The target is a mitochondrial glycoprotein domain-containing protein from the grasses (Poaceae).

Target sequence: DHPNDFTELGFEEPTPEDFPFEMVDEDGMSVVILKRDYKDEKIEVIVSMPNVEGDPEFDEDDEGDDEDAAKDDDDEDEDGQESSLSMKVIVSKESGPNLEFTCTAFHEEITIDDMMIAEKTESDSEKFPFEGPEFTELPPNVQKGLFKFLEVRGVTLTTTNFMHDYMITKQTKEYVRWMTKLKGLVQ

Starting minibinder sequence: QRRRERERLVRRLARAFLRRILRIMRIYARVARRAARRARPGSGDDDDGRRREAAARARSSRRFERMLELLAMLFKLIIEILEILRR

Backbone model:
């Protein structure tokens, strides 16, 4: 009997045939890393666990039955509170600084929440870097170009929707693994 | 006294995990309903398009079924832990 061996149970889902990245996923890791080459660039997408709890720090009593009834009528905001996937995209070349994006992927859109230039070396400028403008402060045509920049490098809704499903499964697998350990410790 | 406090903490964590699981299931059910609404009732499409769409729906259904199994495993573990700590 193999408790929680997800490979034998068929829970390992292969990437699609046209998936543009190599996937690095290790048991116990809280992220999955996607890697690829694009021209002279190395692209790394660090995918975090999805936010499916809403507000984890507000996880308390459920004594608000009237509030739960109002929340159970979520048909009114059924498109407004959707699970999202946080990602960090790192674009690097052989020399020079890295270009880093912080992104959030929703079912029908990807947003760029922040963009920064990071030096490769541990210099004083890397410790206290001058931060560029907020992404939203850039001219609209530059913003549009940066979305296209990510798209041609494989950061597309097709990729992020697959990763969202993948990460929900991984998060659940990691919870099962963790709870199995807890069960063994309290037995 | 300390044992009772630990049990209350674990029950709160288990409830939080259960709510998280139910929200995940709701998300998948919503996605499944949208996919079912997009499925054409079949006329005017070529056979290759219909085959590709049917294959995609089958893959999605298999992923959903596997997620339900995984959530059931997690739910069972939570219940087992609660029973152990109730003693």

All structures and binding effects described here are computed, and none has been measured.

## Design 1: position 27

The complex with a binder bearing I to N at position 27 is predicted to be about as tight as the starting one. Binder I27 rests against target S83, whereas N27 only grazes target V52, S83 and I168. The pose shifts, separating binder I24 from target I168 and bringing binder R63 against target D165. Isoleucine seems to contribute little in the starting pose, and the starting design remains the current lead.

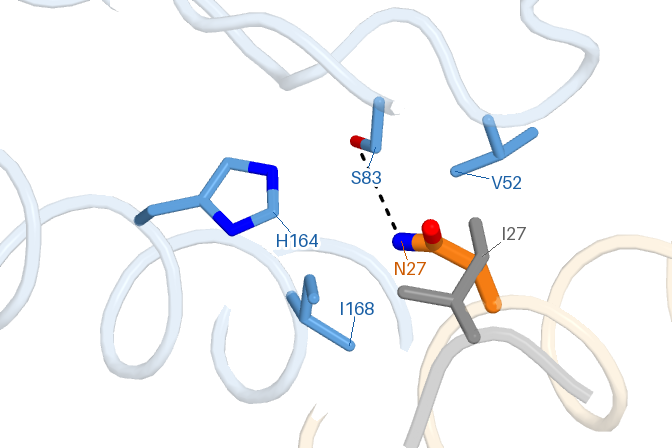
I to N at position 27 near target V52, S83 and I168, with the old side chain gray, the new one orange and target residues blue. Throughout, dashed lines are the polar contacts of just the one model drawn; only those that persist from model to model count as bonds in the text.

## Design 2: position 12

Following R to K at position 12, predicted binding is essentially unchanged. Binder R12 has no lasting contact with the target, and K12 merely brushes target D61. Keeping the positive charge at such a peripheral site plausibly changes little. The mutation is not kept.

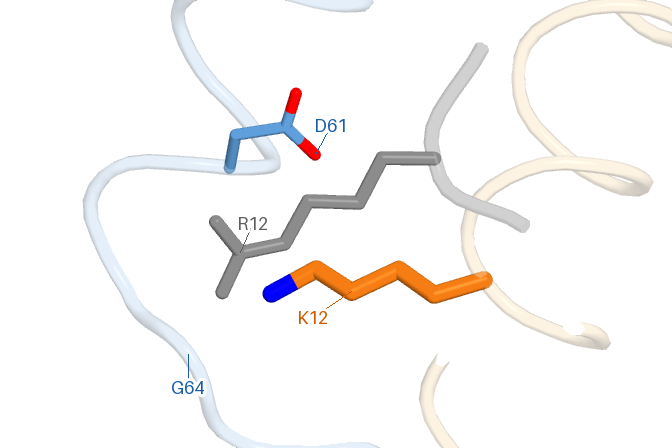
R to K at position 12, with target D61 and G64.

## Design 3: position 20

As far as predicted binding goes, R to E at position 20 is beneficial. Both side chains lie against target Y175, but the pose shifts: binder I27 now meets target V52, and binder I78 meets target M179. Some contacts go, including the salt bridge from binder R66 to target E13. The new hydrophobic packing may outweigh those losses, though the contacts do not show why reversing the charge moves the binder. This design becomes the current lead.

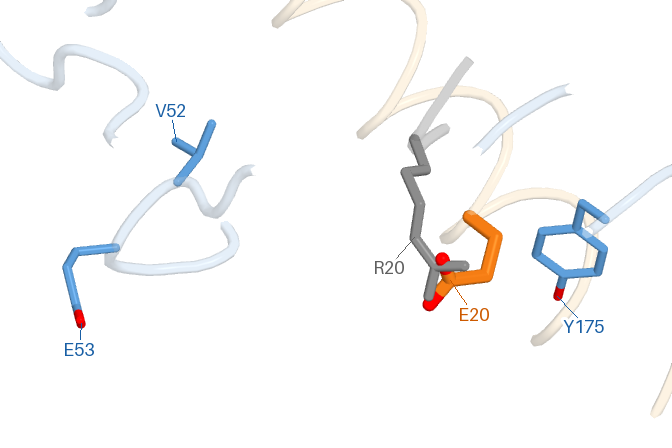
R to E at position 20, with target V52, E53 and Y175.

## Design 4: position 30

R to Q at position 30: modelled binding improves greatly over the current lead. Binder R30, on the first helix, simply leans on target E82. Q30 fits against target E82 and S83 and hydrogen-bonds to the backbone of Q81 and S83. Its amide can both donate and accept hydrogen bonds, which probably suits this loop's exposed backbone. Nearby, binder R23 and R26 reach target V52, and binder I24 regains target I168. Q30 joins E20 in the current lead.

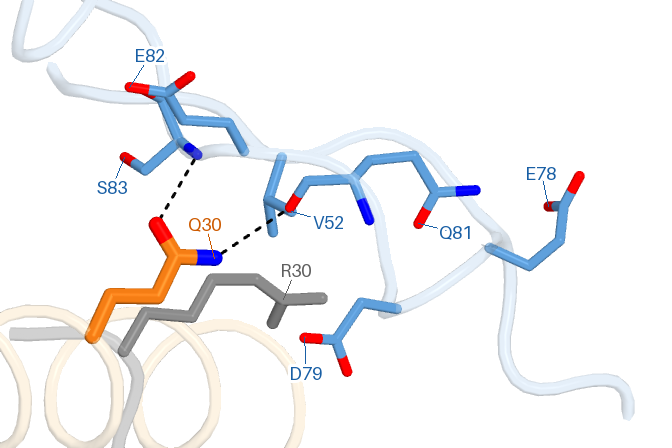
R to Q at position 30, with target Q81, E82 and S83.

## Design 5: positions 18, 27, 30 and 70

If L to K at position 18, I to L at position 27, Q to S at position 30 and L to N at position 70 are introduced, the binder is expected to be a looser partner. Binder S30 hydrogen-bonds to target S83 but lacks glutamine's bonds to the loop backbone. On the second helix, binder L70 nestles among target F6, F11, T172 and K173, of which N70 retains only T172. Binder L27 loses target S83, while position 18 stays out of contact. The losses at positions 30 and 70 are plausible causes, but cannot be separated. None of these mutations is kept.

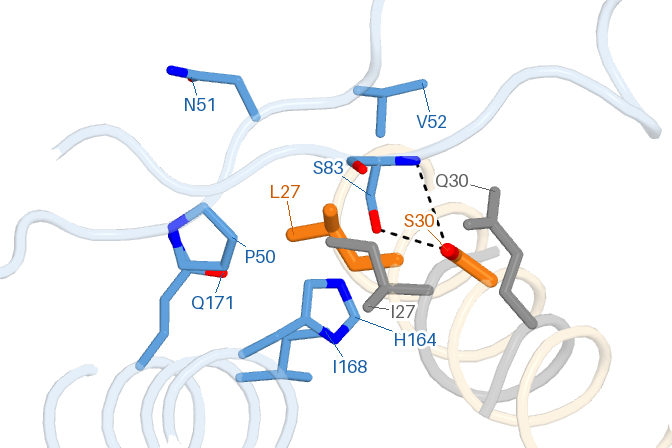
I to L at position 27 and Q to S at position 30, with target P50, V52, S83 and I168.

## Design 6: position 24

The complex bearing I to M at position 24 is predicted to be looser than with the current lead. Binder I24 spans I168 and Y175 on a target helix, while M24 trades I168 for T172. Binder V31 also leaves target D165, and binder R34 loses its salt bridge to target E82. The longer, more flexible methionine may fit this surface less snugly, and it is discarded.

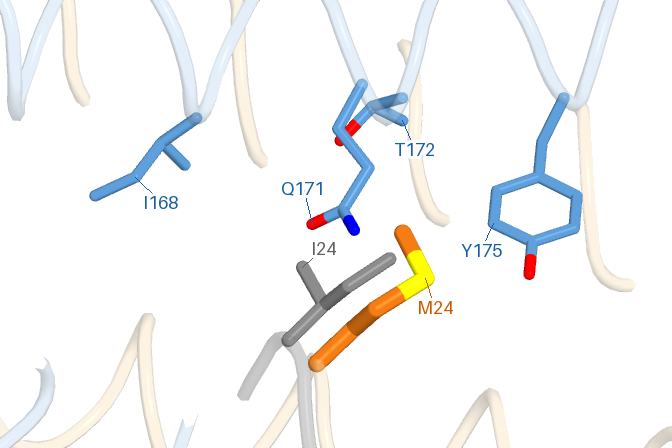
I to M at position 24, with target I168, T172 and Y175.

## Design 7: positions 15, 19, 63 and 85

Following R to P at position 15, R to Y at position 19, R to M at position 63 and L to Q at position 85, computed binding is severely impaired. Binder Y19 loses arginine's salt bridge to target D55, and binder M63 touches target E13 without being able to pair with its charge. Binder Q85 gives up leucine's hydrophobic contact with target V186. Position 15 does not touch the target, but proline could distort the binder's first helix. No single cause is isolated, and the current lead stands.

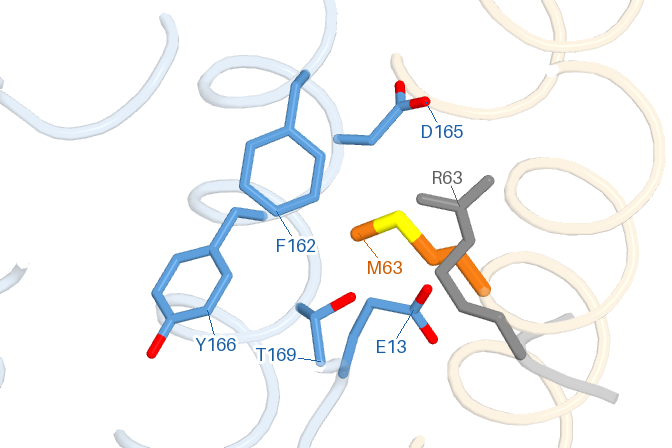
R to M at position 63, with target E13, D165 and T169.

## Design 8: positions 24, 34, 41 and 85

For predicted binding, the combination of I to L at position 24, R to F at position 34, P to R at position 41 and L to F at position 85 is beneficial. Binder L24 keeps target I168 and Y175 and adds Q171 and T172. Binder F34 gives up a salt bridge to target E82 but lies against H107 and E108. Where binder P41 makes no contact, R41 forms a salt bridge with target E108. Binder F85, like leucine, meets target V186. Fuller packing and the new charge pair may both help, though neither is tested alone. All four mutations enter the current lead.

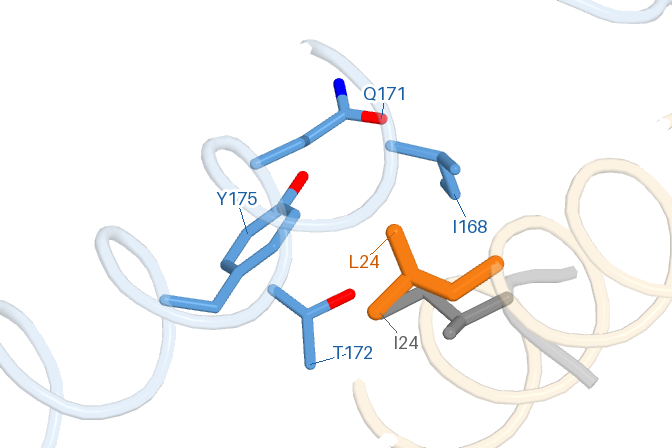
I to L at position 24, with target I168, Q171, T172 and Y175.

## Design 9: position 63

R to Q at position 63: predicted binding holds about steady. Binder R63 forms salt bridges with target E13 and D165, whereas Q63 hydrogen-bonds to target D165 and T169. One set of polar contacts appears to compensate for the other, so the charge may be dispensable. The current lead keeps R63.

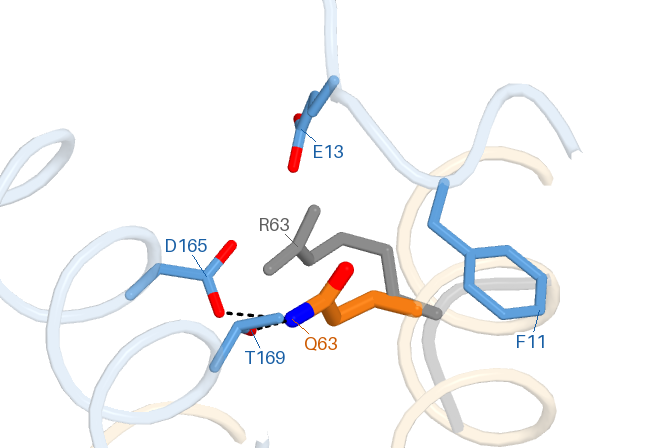
R to Q at position 63, with target E13, D165 and T169.

## Design 10: positions 30, 38, 69 and 77

If the binder receives Q to R at position 30, R to L at position 38, E to D at position 69 and L to M at position 77, it is expected to be a far looser partner. Binder R30 still bonds to the backbone of target Q81 but loses the hydrogen bonds to S83 and H107. Binder L38 loses target N161, binder M77 trades target V176 for T180, and binder D69 stays against target F11. Design 4 makes position 30 the main suspect, although the other mutations may contribute. All are dropped.

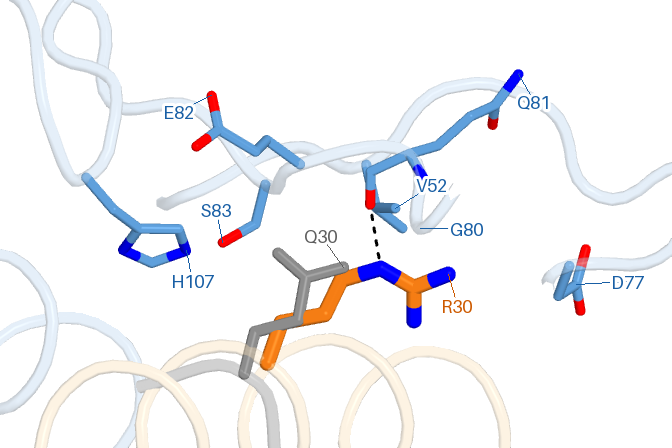
Q to R at position 30, with target Q81, E82, S83 and H107.

## Design 11: position 73

The complex bearing M to V at position 73 is predicted to be much like the current lead in strength. Both side chains touch target F6 and V176, so the smaller valine seems sufficient for this hydrophobic patch. The binder retains M73.

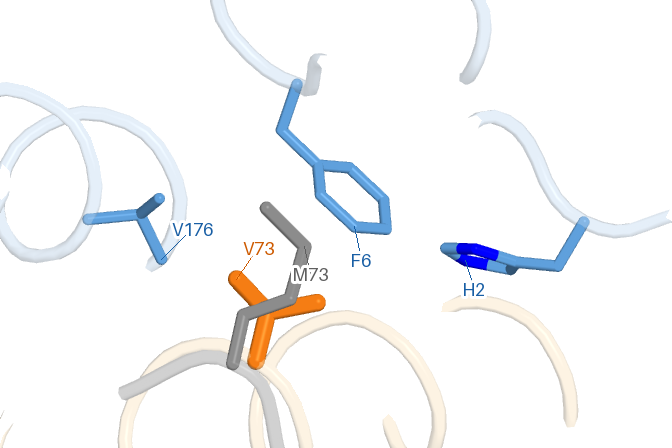
M to V at position 73, with target F6 and V176.

## Design 12: position 27

Following I to Y at position 27, modelled binding falls sharply. In the current lead, binder I27 is surrounded by target P50, N51, V52, S83 and I168, a much fuller setting than in the starting pose. Y27 leaves the loops for target H164, D165 and I168, hydrogen-bonding to D165. Binder L24 loses target I168 and Q171, and binder E20 loses its hydrogen bond to target Y175. The ring is probably too bulky for isoleucine's niche, and the mutation is not kept.

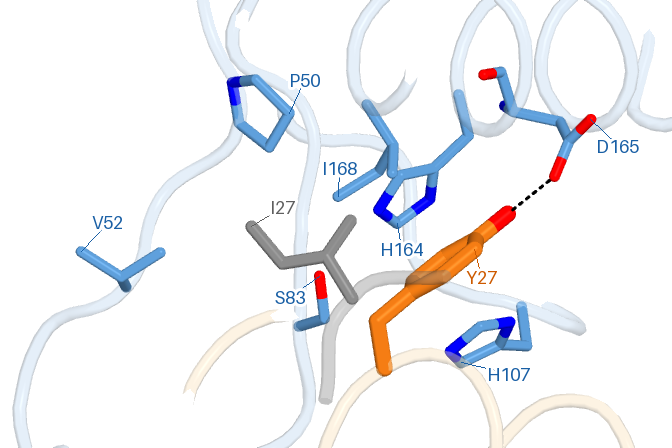
I to Y at position 27, with target P50, V52, H164, D165 and I168.

## Design 13: position 74

As far as computed binding goes, L to N at position 74 is roughly neutral. Binder L74 touches target Y175, V176 and M179, and N74 keeps the latter two. Target Y175 also loses binder E20 and L24 but gains binder I21. A polar amide might be expected to cost something on this hydrophobic surface, and the contacts do not clearly explain the tolerance. The current lead keeps L74.

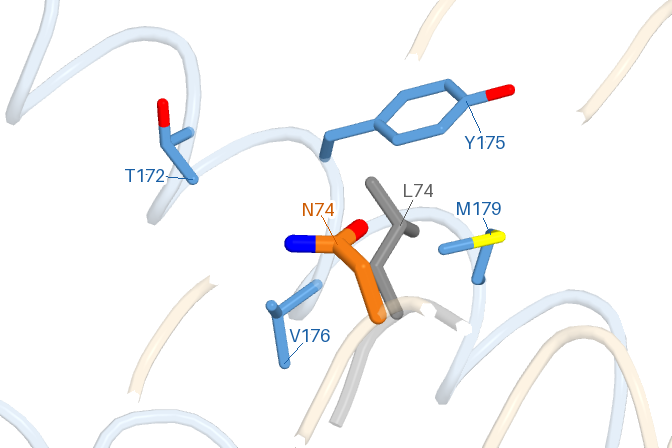
L to N at position 74, with target Y175, V176 and M179.

## Design 14: position 73

M to F at position 73: predicted binding stays about level with the current lead. Binder F73 keeps target V176 and touches N4 in place of F6. Together with the valine result, this suggests that the site accepts hydrophobic side chains of quite different sizes. Binder M73 again stays.

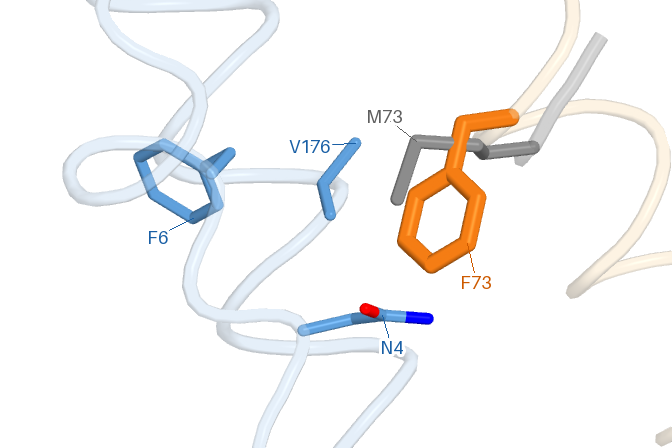
M to F at position 73, with target N4, F6 and V176.

## Design 15: positions 28, 34, 38 and 66

If Y to E at position 28, F to K at position 34, R to S at position 38 and R to N at position 66 are built in, the binder is predicted to hold the target more loosely. Binder Y28 rests on target I168, which E28 scarcely reaches. Binder K34 keeps target H107 and forms a salt bridge with E108, while binder S38 loses target N161. Binder N66 stays beside target F11 but loses the hydrogen bond to the G10 backbone. Replacing a ring with a charge beside a hydrophobic residue may be costly, but that effect is not isolated. The current lead is unchanged.

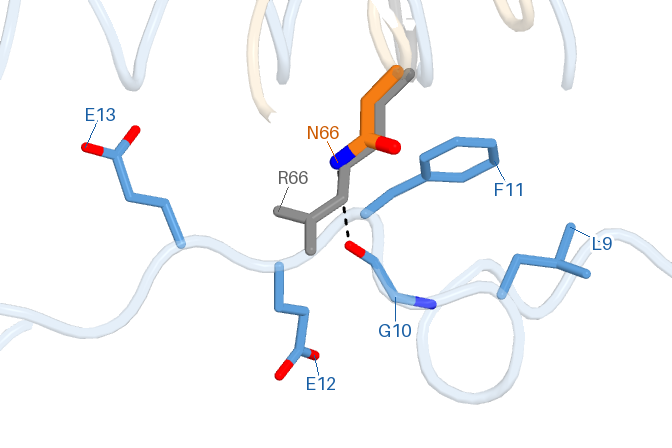
R to N at position 66, with target G10, F11 and E13.

## Design 16: position 66

The complex bearing R to T at position 66 is expected to be about as tight as with the current lead. Binder R66 lies against target F11 and bonds to the G10 backbone, whereas T66 makes no lasting contact. These interactions seem to be worth little, which suggests that the decline in design 15 arises at its other positions. The binder keeps R66.

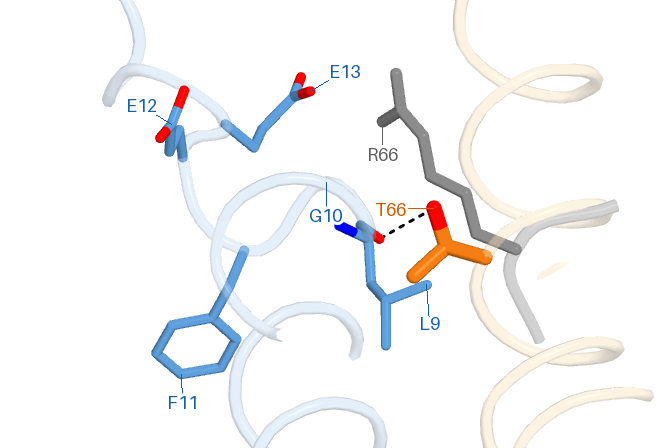
R to T at position 66, with target G10, F11 and E13.

## Design 17: position 31

For predicted binding, V to T at position 31 is about neutral. Both side chains sit against target H164 and D165, probably because they share a similar branched shape. Elsewhere, polar gains such as a salt bridge from binder R37 to target E108 may offset reduced packing by binder L24 and I27. The mutation is not carried forward.

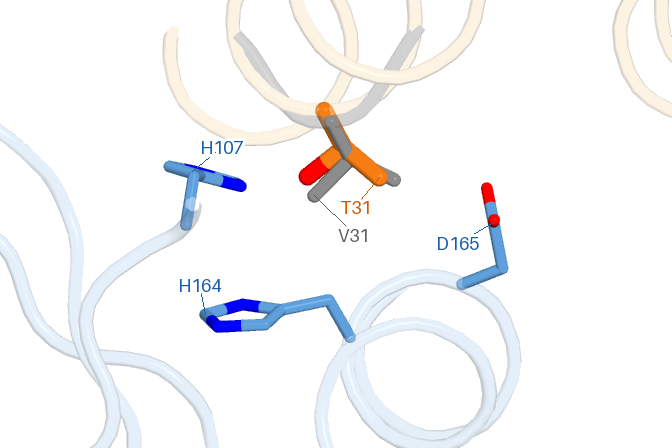
V to T at position 31, with target H107, H164 and D165.

## The final design

Design 8 is the best overall and is predicted to bind far better than the start. It carries R to E at position 20, I to L at position 24, R to Q at position 30, R to F at position 34, P to R at position 41 and L to F at position 85.

Final sequence: QRRRERERLVRRLARAFLREILRLMRIYAQVARFAARRARRGSGDDDDGRRREAAARARSSRRFERMLELLAMLFKLIIEILEIFRR

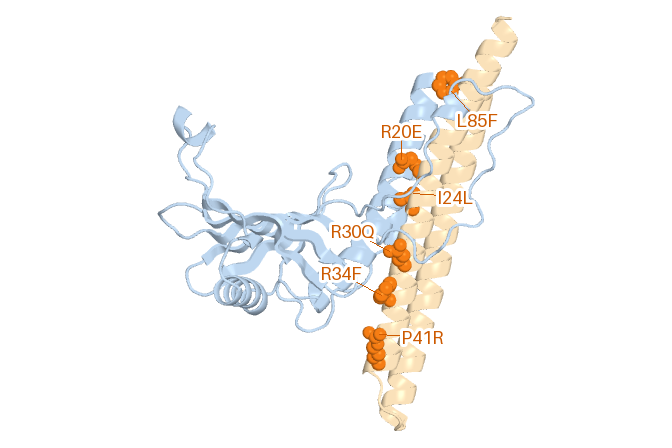
The whole final complex, with the target pale blue, the binder pale orange and side chains that differ from the start as orange spheres.

## What the target wants

The predictions are most selective along the binder's first helix. They favor glutamine at position 30, bonding to the backbone of target Q81 and S83, and isoleucine at position 27, between the target's loops and I168. Position 24 suits a branched aliphatic side chain spanning target I168 and Y175, and position 20 does better with glutamate than arginine. Binder L24, F34, R41 and F85 are supported only as a group.

On the second helix, binder M67, L70, L77, I81, I84 and F85 form a hydrophobic stripe that follows the target from I168 to V186, with binder L70 also reaching target F6 and F11. The predictions favor preserving it, although the evidence comes from combined mutations and several of these positions are untested. Binder positions 12, 31, 63, 66, 73 and 74 tolerate the single mutations tried.

The predictions argue against tyrosine at position 27, arginine at position 30 and methionine at position 24. Less certainly, they also disfavor polar residues at positions 70 and 85, glutamate at position 28 and proline within the first helix.